Mutations in an antibody Fv modelled against an Acetobacteraceae antibiotic biosynthesis monooxygenase

The site on this antibiotic biosynthesis monooxygenase posed a problem of mixed chemistry. Its largely helical surface placed alanines and larger hydrophobic residues beside polar and charged ones, so a binder had to cover nonpolar surface while accommodating groups that need water or a partner. All structures and effects on binding described here came from computational prediction, and none from laboratory measurement.

Target sequence: MSERTAFVVIAEFVARPERMGDFLVECRADAASSVGLEPGCRSFDAVVPDDAPDHVVLYEVYDSAAAFAAHKATAHYARFAQAVAEMTVGTPVVRSCTRVG

Starting Fv sequence: VH: QVQLQQPGADLVRPGVSVKLSCKASGYTFTDYFINWVKQRPGQGLEWIGMIYPGDGSTRLSQKFKDKATLTVDKSSSTAYMQLSSPTSEDSAVYYCARTIPGSGILAYWGQGTLVTVSA VL: DIVLTQSPASLTVSLGQRATISCRASKSLTVLEFNFLEWYQQKPGQPPKLLIYRASNLESGIPARFSGSGSRTDFTLTINPVEADDVATYYCQQSFITPRTFGGGTKLEIK

Predicted structure:
Amino acid sequence: MSERTAFVVIAEFVARPERMGDFLVECRADAASSVGLEPGCRSFDAVVPDDAPDHVVLYEVYDSAAAFAAHKATAHYARFAQAVAEMTVGTPVVRSCTRVG
Amino acid sequence: QVQLQQPGADLVRPGVSVKLSCKASGYTFTDYFINWVKQRPGQGLEWIGMIYPGDGSTRLSQKFKDKATLTVDKSSSTAYMQLSSPTSEDSAVYYCARTIPGSGILAYWGQGTLVTVSA
Amino acid sequence: DIVLTQSPASLTVSLGQRATISCRASKSLTVLEFNFLEWYQQKPGQPPKLLIYRASNLESGIPARFSGSGSRTDFTLTINPVEADDVATYYCQQSFITPRTFGGGTKLEIK
């Protein structure tokens, strides 16, 4: 369906204390590149929970699972993965979601 | 074609700083990190640091922070590494290498400069 | 700093056989399904040459008899079949975080 329900990804990262500012720059760059360069990326928001100021949550909306697979094949995703390796701790929590509203 | 051109050798007197060059061609110089790697004769590889020519920002390993200074000249597409106060421990081959963008993958290497610190 | 431990330090194989080289990292090199581990070949008098990037991706122009595998902390370079041109020292390198670090190297010899 061009009428297909959106494919949503929610990803959460914990920044290293000294790297949070640098990590936000990388999150904003990934968001801008995803929306600007990927025809299948509808939106890409980076937010910081008020009760977890060292966390970044990415809310990403794609046309389809195939559009998300295309996102993962981009150079800007590989750059973002490098930033995650250098600037975060622990294992990122990444969930694909069904939009219900 | 990506190329990193280094002089083959440099004979250096103890205590006299030396500036090694790495001339880049075949790509947009300001878009890629240049890394520097040391290899003593018969030994393994040791990462010194890297520089982003676009804004001049650097990262050095702790071991080399007081030994090496990384700079670039954008107009000549040339990266430099200066070794301060050379000793015999600094006698080695020094490579420059360019990454794949957004990574630490050393895809392109210069031929290396053999630095010999005369005793 | 992330320590990379290569084994064995030297390896002697017959032409046509399989060579297997191990690299173990002191910390996981895996994030977002990327494995930040590279393999290089170095012959005497030459710079290192990239063989494998991100653990398993064959660099352009490298023969398919070279392969890489592994994830997290355990990585393997396989050469199958070994040819005379493969006499060299092999290094793993982590591209996960600065400072970049290299394994101690594995010297491959024939016979």

Binder residues are labelled heavy or light, and unlabelled residues belong to the target. Numbering is sequential along each chain and follows no antibody scheme. In the starting model, light CDR-L1 lay across the hydrophobic residues, with light Glu33 paired to Lys72, while light CDR-L3 and heavy CDR-H3 met Gln82. Each mutant was built from and compared with the best design so far, termed the incumbent.

(1) Heavy p.Tyr52Glu with light p.Val31Ala had a favorable predicted effect on binding. Heavy position 52, in CDR-H2, made no persistent target contact as either residue. In CDR-L1, light Val31 had rested against Val84, Ala85 and Pro92, and the smaller alanine kept all but Pro92. The contacts did not explain the gain, and neither mutation could be credited alone. This mutant became the incumbent.

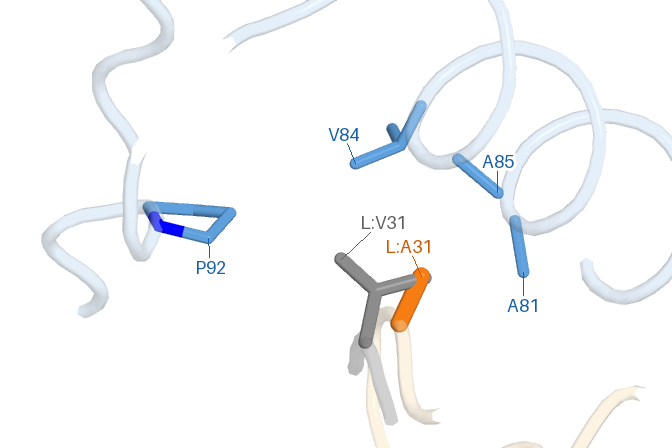
Light p.Val31Ala near Ala81, Val84, Ala85 and Pro92, with the old side chain gray, the new one orange and target residues blue, as in all close-ups. Only one of the repeated predictions is pictured each time, with dashes for its possible hydrogen bonds; only those that persist from model to model count as bonds in the text.

(2) The model indicated that heavy p.Pro101Arg with light p.Ile97Phe greatly weakened the interface. Heavy Pro101, in CDR-H3, had grazed Arg79, and light Ile97, in CDR-L3, had lightly touched Arg16, Ala85 and Glu86. The mutant could not be placed reliably, so its contacts were unknown. Repulsion from Arg79 and crowding by the phenylalanine were both possible causes. Neither mutation was kept.

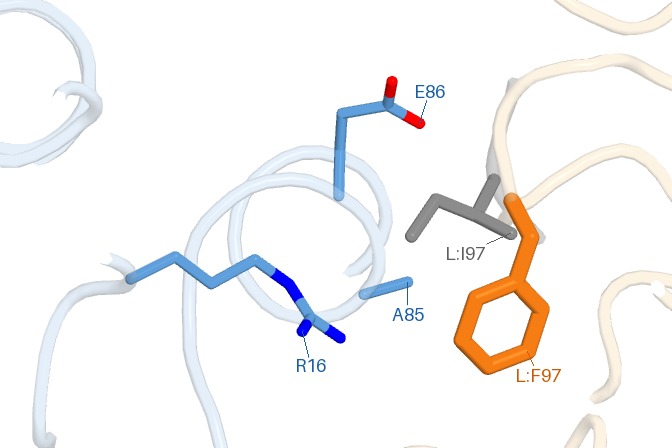
Light p.Ile97Phe, with the mutant laid onto the earlier pose, near Arg16, Ala85 and Glu86.

(3) When heavy p.Arg59Glu with light p.Ala31Phe was set against the incumbent, predicted binding favored the incumbent by a wide margin. Heavy Arg59, in CDR-H2, had sat near the like-charged Arg19, but glutamate found no lasting partner. Light Phe31 added Ala81 and Pro92 to the alanine's contacts. Meanwhile light Leu32 lost Tyr77 and Val84, and light Phe36 lost Ala85. The ring may have gained its contacts by displacing its neighbors, although the heavy mutation could also have contributed. The mutant was discarded.

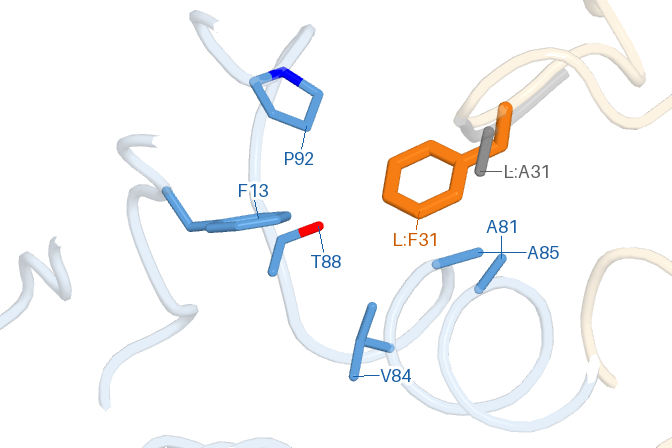
Light p.Ala31Phe near Phe13, Ala81, Val84, Ala85, Thr88 and Pro92.

(4) For light p.Phe34Leu with light p.Phe96Val, binding was predicted to improve. In CDR-L1, light Leu34 kept the phenylalanine's contacts with Tyr77 and Ala78 but not Ala81. In CDR-L3, light Phe96 had made a backbone hydrogen bond with Gln82 and leaned on Ala85, whereas valine only brushed both.

Heavy Gly102 and heavy Ser103 gained backbone hydrogen bonds with Gln82, and light Ala31 moved from Ala85 to Ala81. Light Phe36 lost Ala85, and light Arg100 lost its salt bridge with Glu86. Removing the rings perhaps let the loops settle differently against the helix. Both mutations were carried forward.

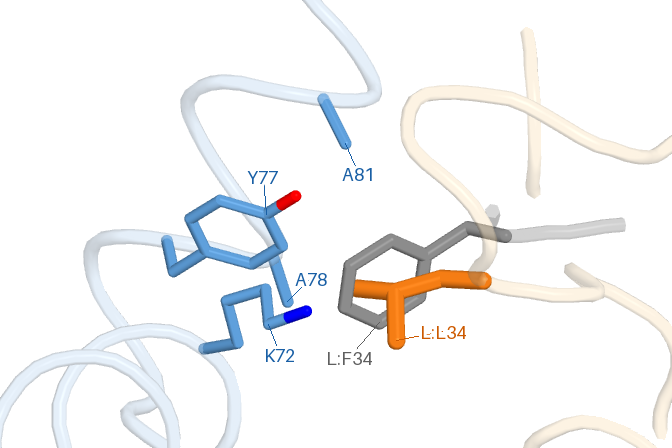
Light p.Phe34Leu near Lys72, Tyr77, Ala78 and Ala81.

(5) The computed effect of heavy p.Pro101Glu on binding was favorable. The proline had no persistent contact in the incumbent, whereas glutamate lay against Ala75. Light Thr98 gained hydrogen bonds with Glu86, including one involving backbone, while heavy Gly102 lost its bond with Gln82. An acid might suit a region flanked by Lys72 and Arg79, consistent with mutant 2, but it formed no salt bridge, and removing proline may simply have freed the loop. This mutant became the incumbent.

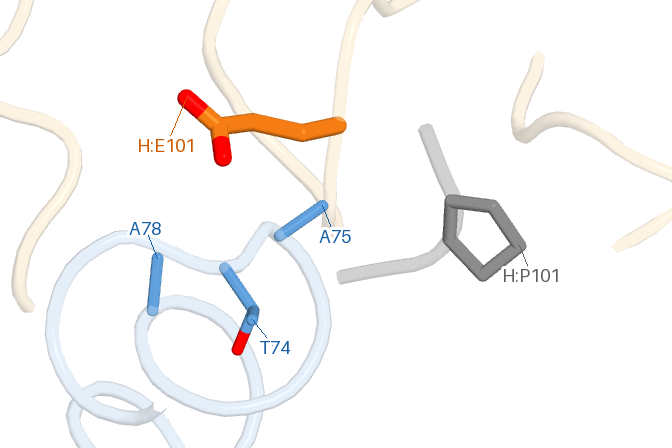
Heavy p.Pro101Glu, with the old binder laid onto the new pose, near Thr74, Ala75 and Ala78.

(6) According to the model, heavy p.Gly102Arg severely weakened the interface. This CDR-H3 glycine had only skirted Arg79 and Gln82, but arginine pressed against Arg79, bringing positive charges together. The backbone hydrogen bonds from heavy Ser103 to Gln82 and from light Thr98 to Glu86 disappeared, as did the contact of light Phe36 with Ala78. Repulsion, bulk or the loss of glycine's flexibility probably disturbed the fit. The incumbent stood.

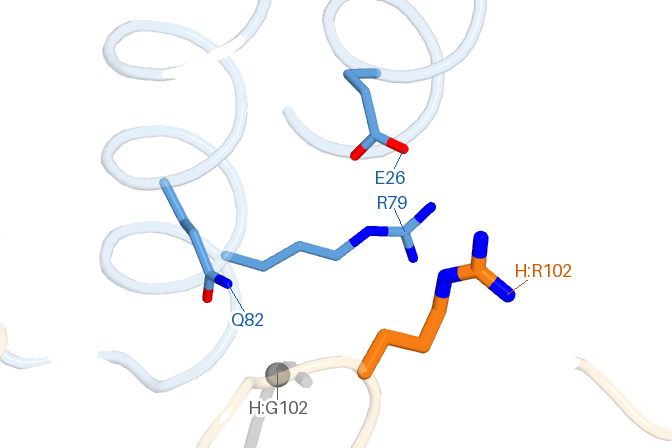
Heavy p.Gly102Arg near Glu26, Arg79 and Gln82.

(7) Light p.Leu32Val with light p.Arg100Asn fell far behind the incumbent in predicted binding. Light Leu32, in CDR-L1, had nestled among Phe13, Tyr77, Phe80, Ala81, Val84 and Pro92, with a backbone hydrogen bond to Tyr77. The shorter valine kept that bond but no longer reached Phe13, Phe80 or Pro92. In CDR-L3, asparagine lost the marginal contact of light Arg100 with Gln82, and heavy Arg59 also moved away from Arg19. An underfilled hydrophobic pocket seemed the likelier cause, though it was not isolated. Neither mutation was retained.

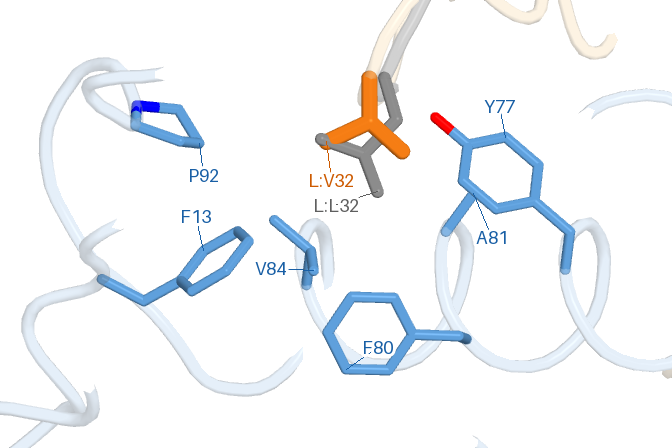
Light p.Leu32Val near Phe13, Tyr77, Phe80, Ala81, Val84 and Pro92.

(8) With heavy p.Arg59Lys and light p.Leu32Pro, modelled binding worsened sharply. Heavy Arg59 had by now formed a salt bridge with Glu86, which lysine lost while remaining near Arg19. Light Pro32 touched only Ala81 and lacked the backbone hydrogen bond with Tyr77. Light Glu33 gained a hydrogen bond with Tyr77, but light Ala31 lost Ala81. Proline's short, constrained ring appeared unable to fill the pocket. The incumbent was unchanged.

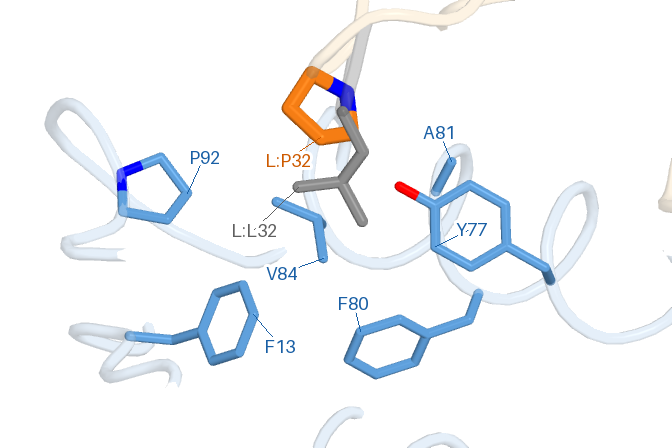
Light p.Leu32Pro near Phe13, Tyr77, Phe80, Ala81, Val84 and Pro92.

(9) Light p.Glu33Phe with light p.Arg100Ile had a strongly unfavorable predicted effect on binding. The CDR-L1 salt bridge with Lys72 and the faint contact of light Arg100 with Gln82 were lost, and neither hydrophobic replacement engaged the target. The pose shifted, separating heavy Glu101 from Ala75 and breaking the hydrogen bonds between light Thr98 and Glu86. The salt bridge may have helped to orient the Fv. The mutant was set aside.

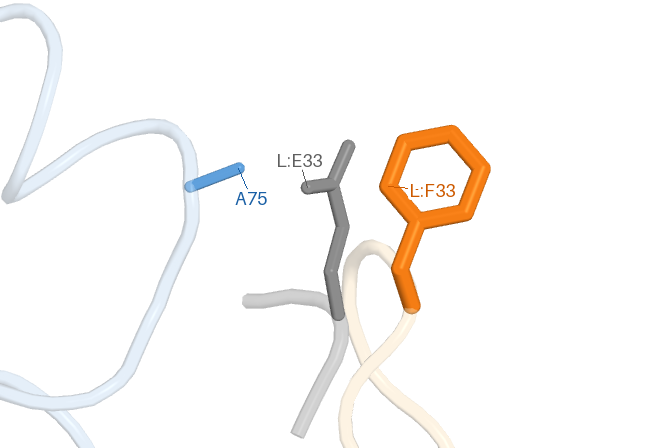
Light p.Glu33Phe, with the old binder laid onto the new pose, shown with Ala75.

(10) In the model, light p.Glu33Lys with light p.Ser95Leu weakened the interface considerably. Lysine could not pair with Lys72 and found no other partner, while light Leu95, in CDR-L3, preserved the serine's backbone hydrogen bond with Gln82. Light Ala31 and light Val96 gained Ala85, and light Arg100 regained its salt bridge with Glu86. However, heavy Glu101 lost Ala75, light Ala31 lost Ala81 and light Phe36 lost Ala78. Together with mutant 9, this suggested that the acid mattered, although it was never changed alone. The incumbent remained.

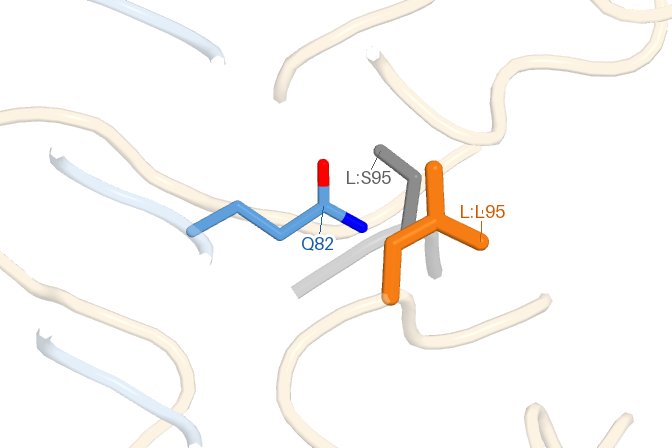
Light p.Ser95Leu beside Gln82.

(11) Between heavy p.Arg59Ser with light p.Phe36Ile and the incumbent, the predicted advantage in binding went to the incumbent. Serine lost both the salt bridge with Glu86 and the proximity to Arg19. Light Phe36, in CDR-L1, had covered Ala78, Ala81 and Gln82, whereas isoleucine merely grazed the last two. A broad ring plausibly suited this alanine-rich stretch of helix better than a branched chain. Neither mutation was carried forward.

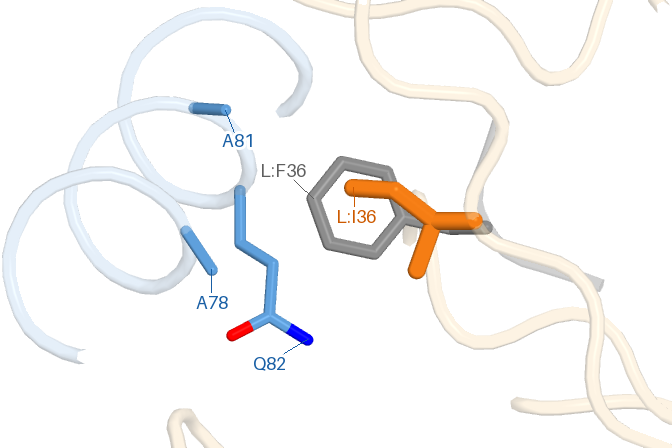
Light p.Phe36Ile near Ala78, Ala81 and Gln82.

(12) For light p.Leu32Tyr with light p.Leu34Lys, predicted binding became much worse. Light Leu32 had filled the hydrophobic pocket and light Leu34 had covered Tyr77 and Ala78, but the mutant yielded no dependable arrangement from which to read new contacts. Tyrosine may have been too large or polar for the pocket, and lysine may have been ill suited to nonpolar surface near Lys72. The mutant was dropped.

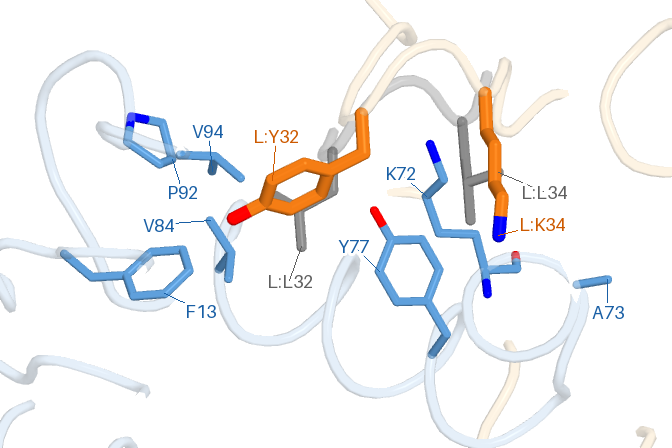
Light p.Leu32Tyr and light p.Leu34Lys, with the mutant laid onto the earlier pose, near Phe13, Lys72, Ala73, Tyr77, Val84, Pro92 and Val94.

(13) The predicted effect of heavy p.Arg59Lys alone on binding was essentially null. Lysine kept neither the salt bridge with Glu86 nor the proximity to Arg19, so a lost attraction may have been offset by relieved repulsion. This result pointed to light p.Leu32Pro as the main liability in mutant 8. The incumbent kept its place.

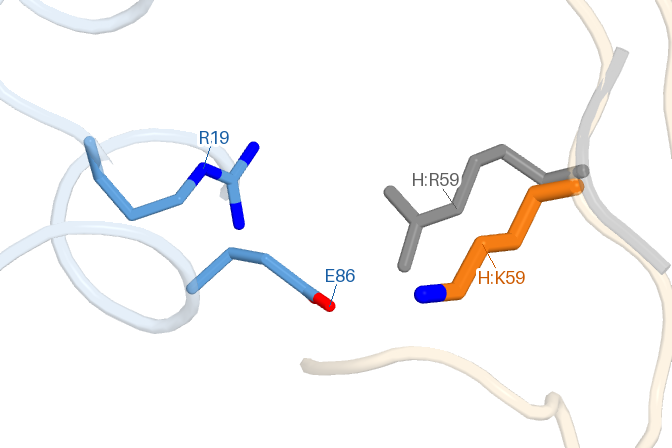
Heavy p.Arg59Lys near Arg19 and Glu86.

(14) The model indicated that heavy p.Ser103Gln left the interface about as strong as before. Serine and glutamine both made the backbone hydrogen bond with Gln82, suggesting that this CDR-H3 position contributed mainly through its main chain. The serine was retained.

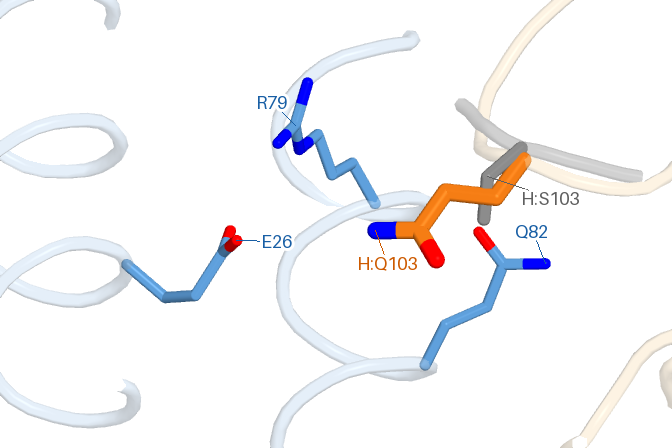
Heavy p.Ser103Gln near Glu26, Arg79 and Gln82.

(15) Heavy p.Gly104Thr with light p.Phe36Ile trailed the incumbent badly in computed binding. In CDR-H3, threonine pressed against Gln82, which glycine had only brushed, while light Ile36 kept Gln82 but lost Ala78 and Ala81. The backbone hydrogen bonds from heavy Ser103 to Gln82 and from light Thr98 to Glu86 also vanished. The loss exceeded that of mutant 11, which shared the isoleucine, hinting that threonine crowded Gln82, though the comparison did not isolate it. The incumbent stood.

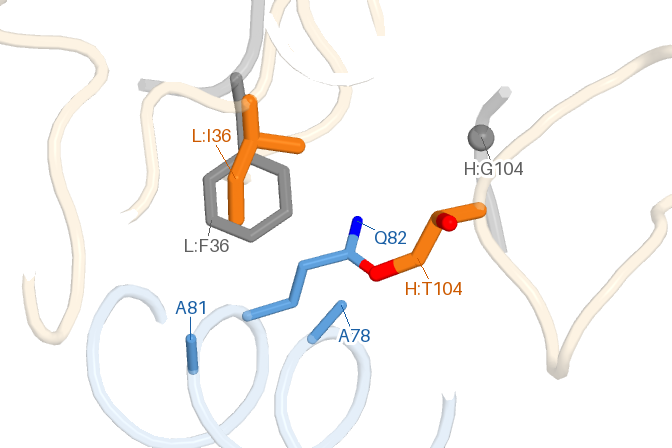
Light p.Phe36Ile and heavy p.Gly104Thr near Ala78, Ala81 and Gln82.

The best design overall was mutant 5, which carried heavy p.Tyr52Glu and p.Pro101Glu with light p.Val31Ala, p.Phe34Leu and p.Phe96Val. Its interface was modelled with confidence, and its predicted binding was far better than that of the starting Fv.

Final Fv sequence: VH: QVQLQQPGADLVRPGVSVKLSCKASGYTFTDYFINWVKQRPGQGLEWIGMIEPGDGSTRLSQKFKDKATLTVDKSSSTAYMQLSSPTSEDSAVYYCARTIEGSGILAYWGQGTLVTVSA VL: DIVLTQSPASLTVSLGQRATISCRASKSLTALELNFLEWYQQKPGQPPKLLIYRASNLESGIPARFSGSGSRTDFTLTINPVEADDVATYYCQQSVITPRTFGGGTKLEIK

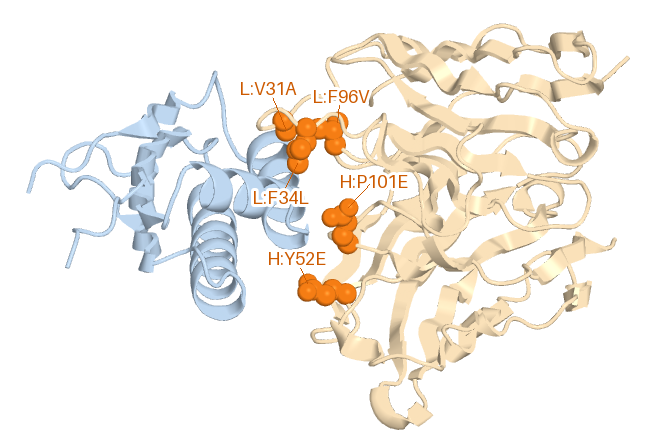
The whole final complex, with the target pale blue, the binder pale orange and side chains that differ from the start as orange spheres.

Overall, the predictions favored an interface centered on light CDR-L1: leucine at light 32 in the pocket lined by Phe13, Tyr77, Phe80, Ala81, Val84 and Pro92, an acid at light 33 facing Lys72, and an aromatic ring at light 36 over Ala78, Ala81 and Gln82. Smaller nonpolar side chains were favored at light 31, 34 and 96, although these preferences, like most others, came from paired mutations. Around this core, the favored design had glutamate at heavy 101 and hydrogen bonds from heavy Ser103 and light Ser95 to Gln82 and from light Thr98 to Glu86. Heavy 59 tolerated lysine, and heavy 103 glutamine. The predictions argued against arginine near Arg79, replacing the glycines at heavy 102 and 104, losing the partner of Lys72, and adding bulk that won local contacts at the expense of neighboring ones.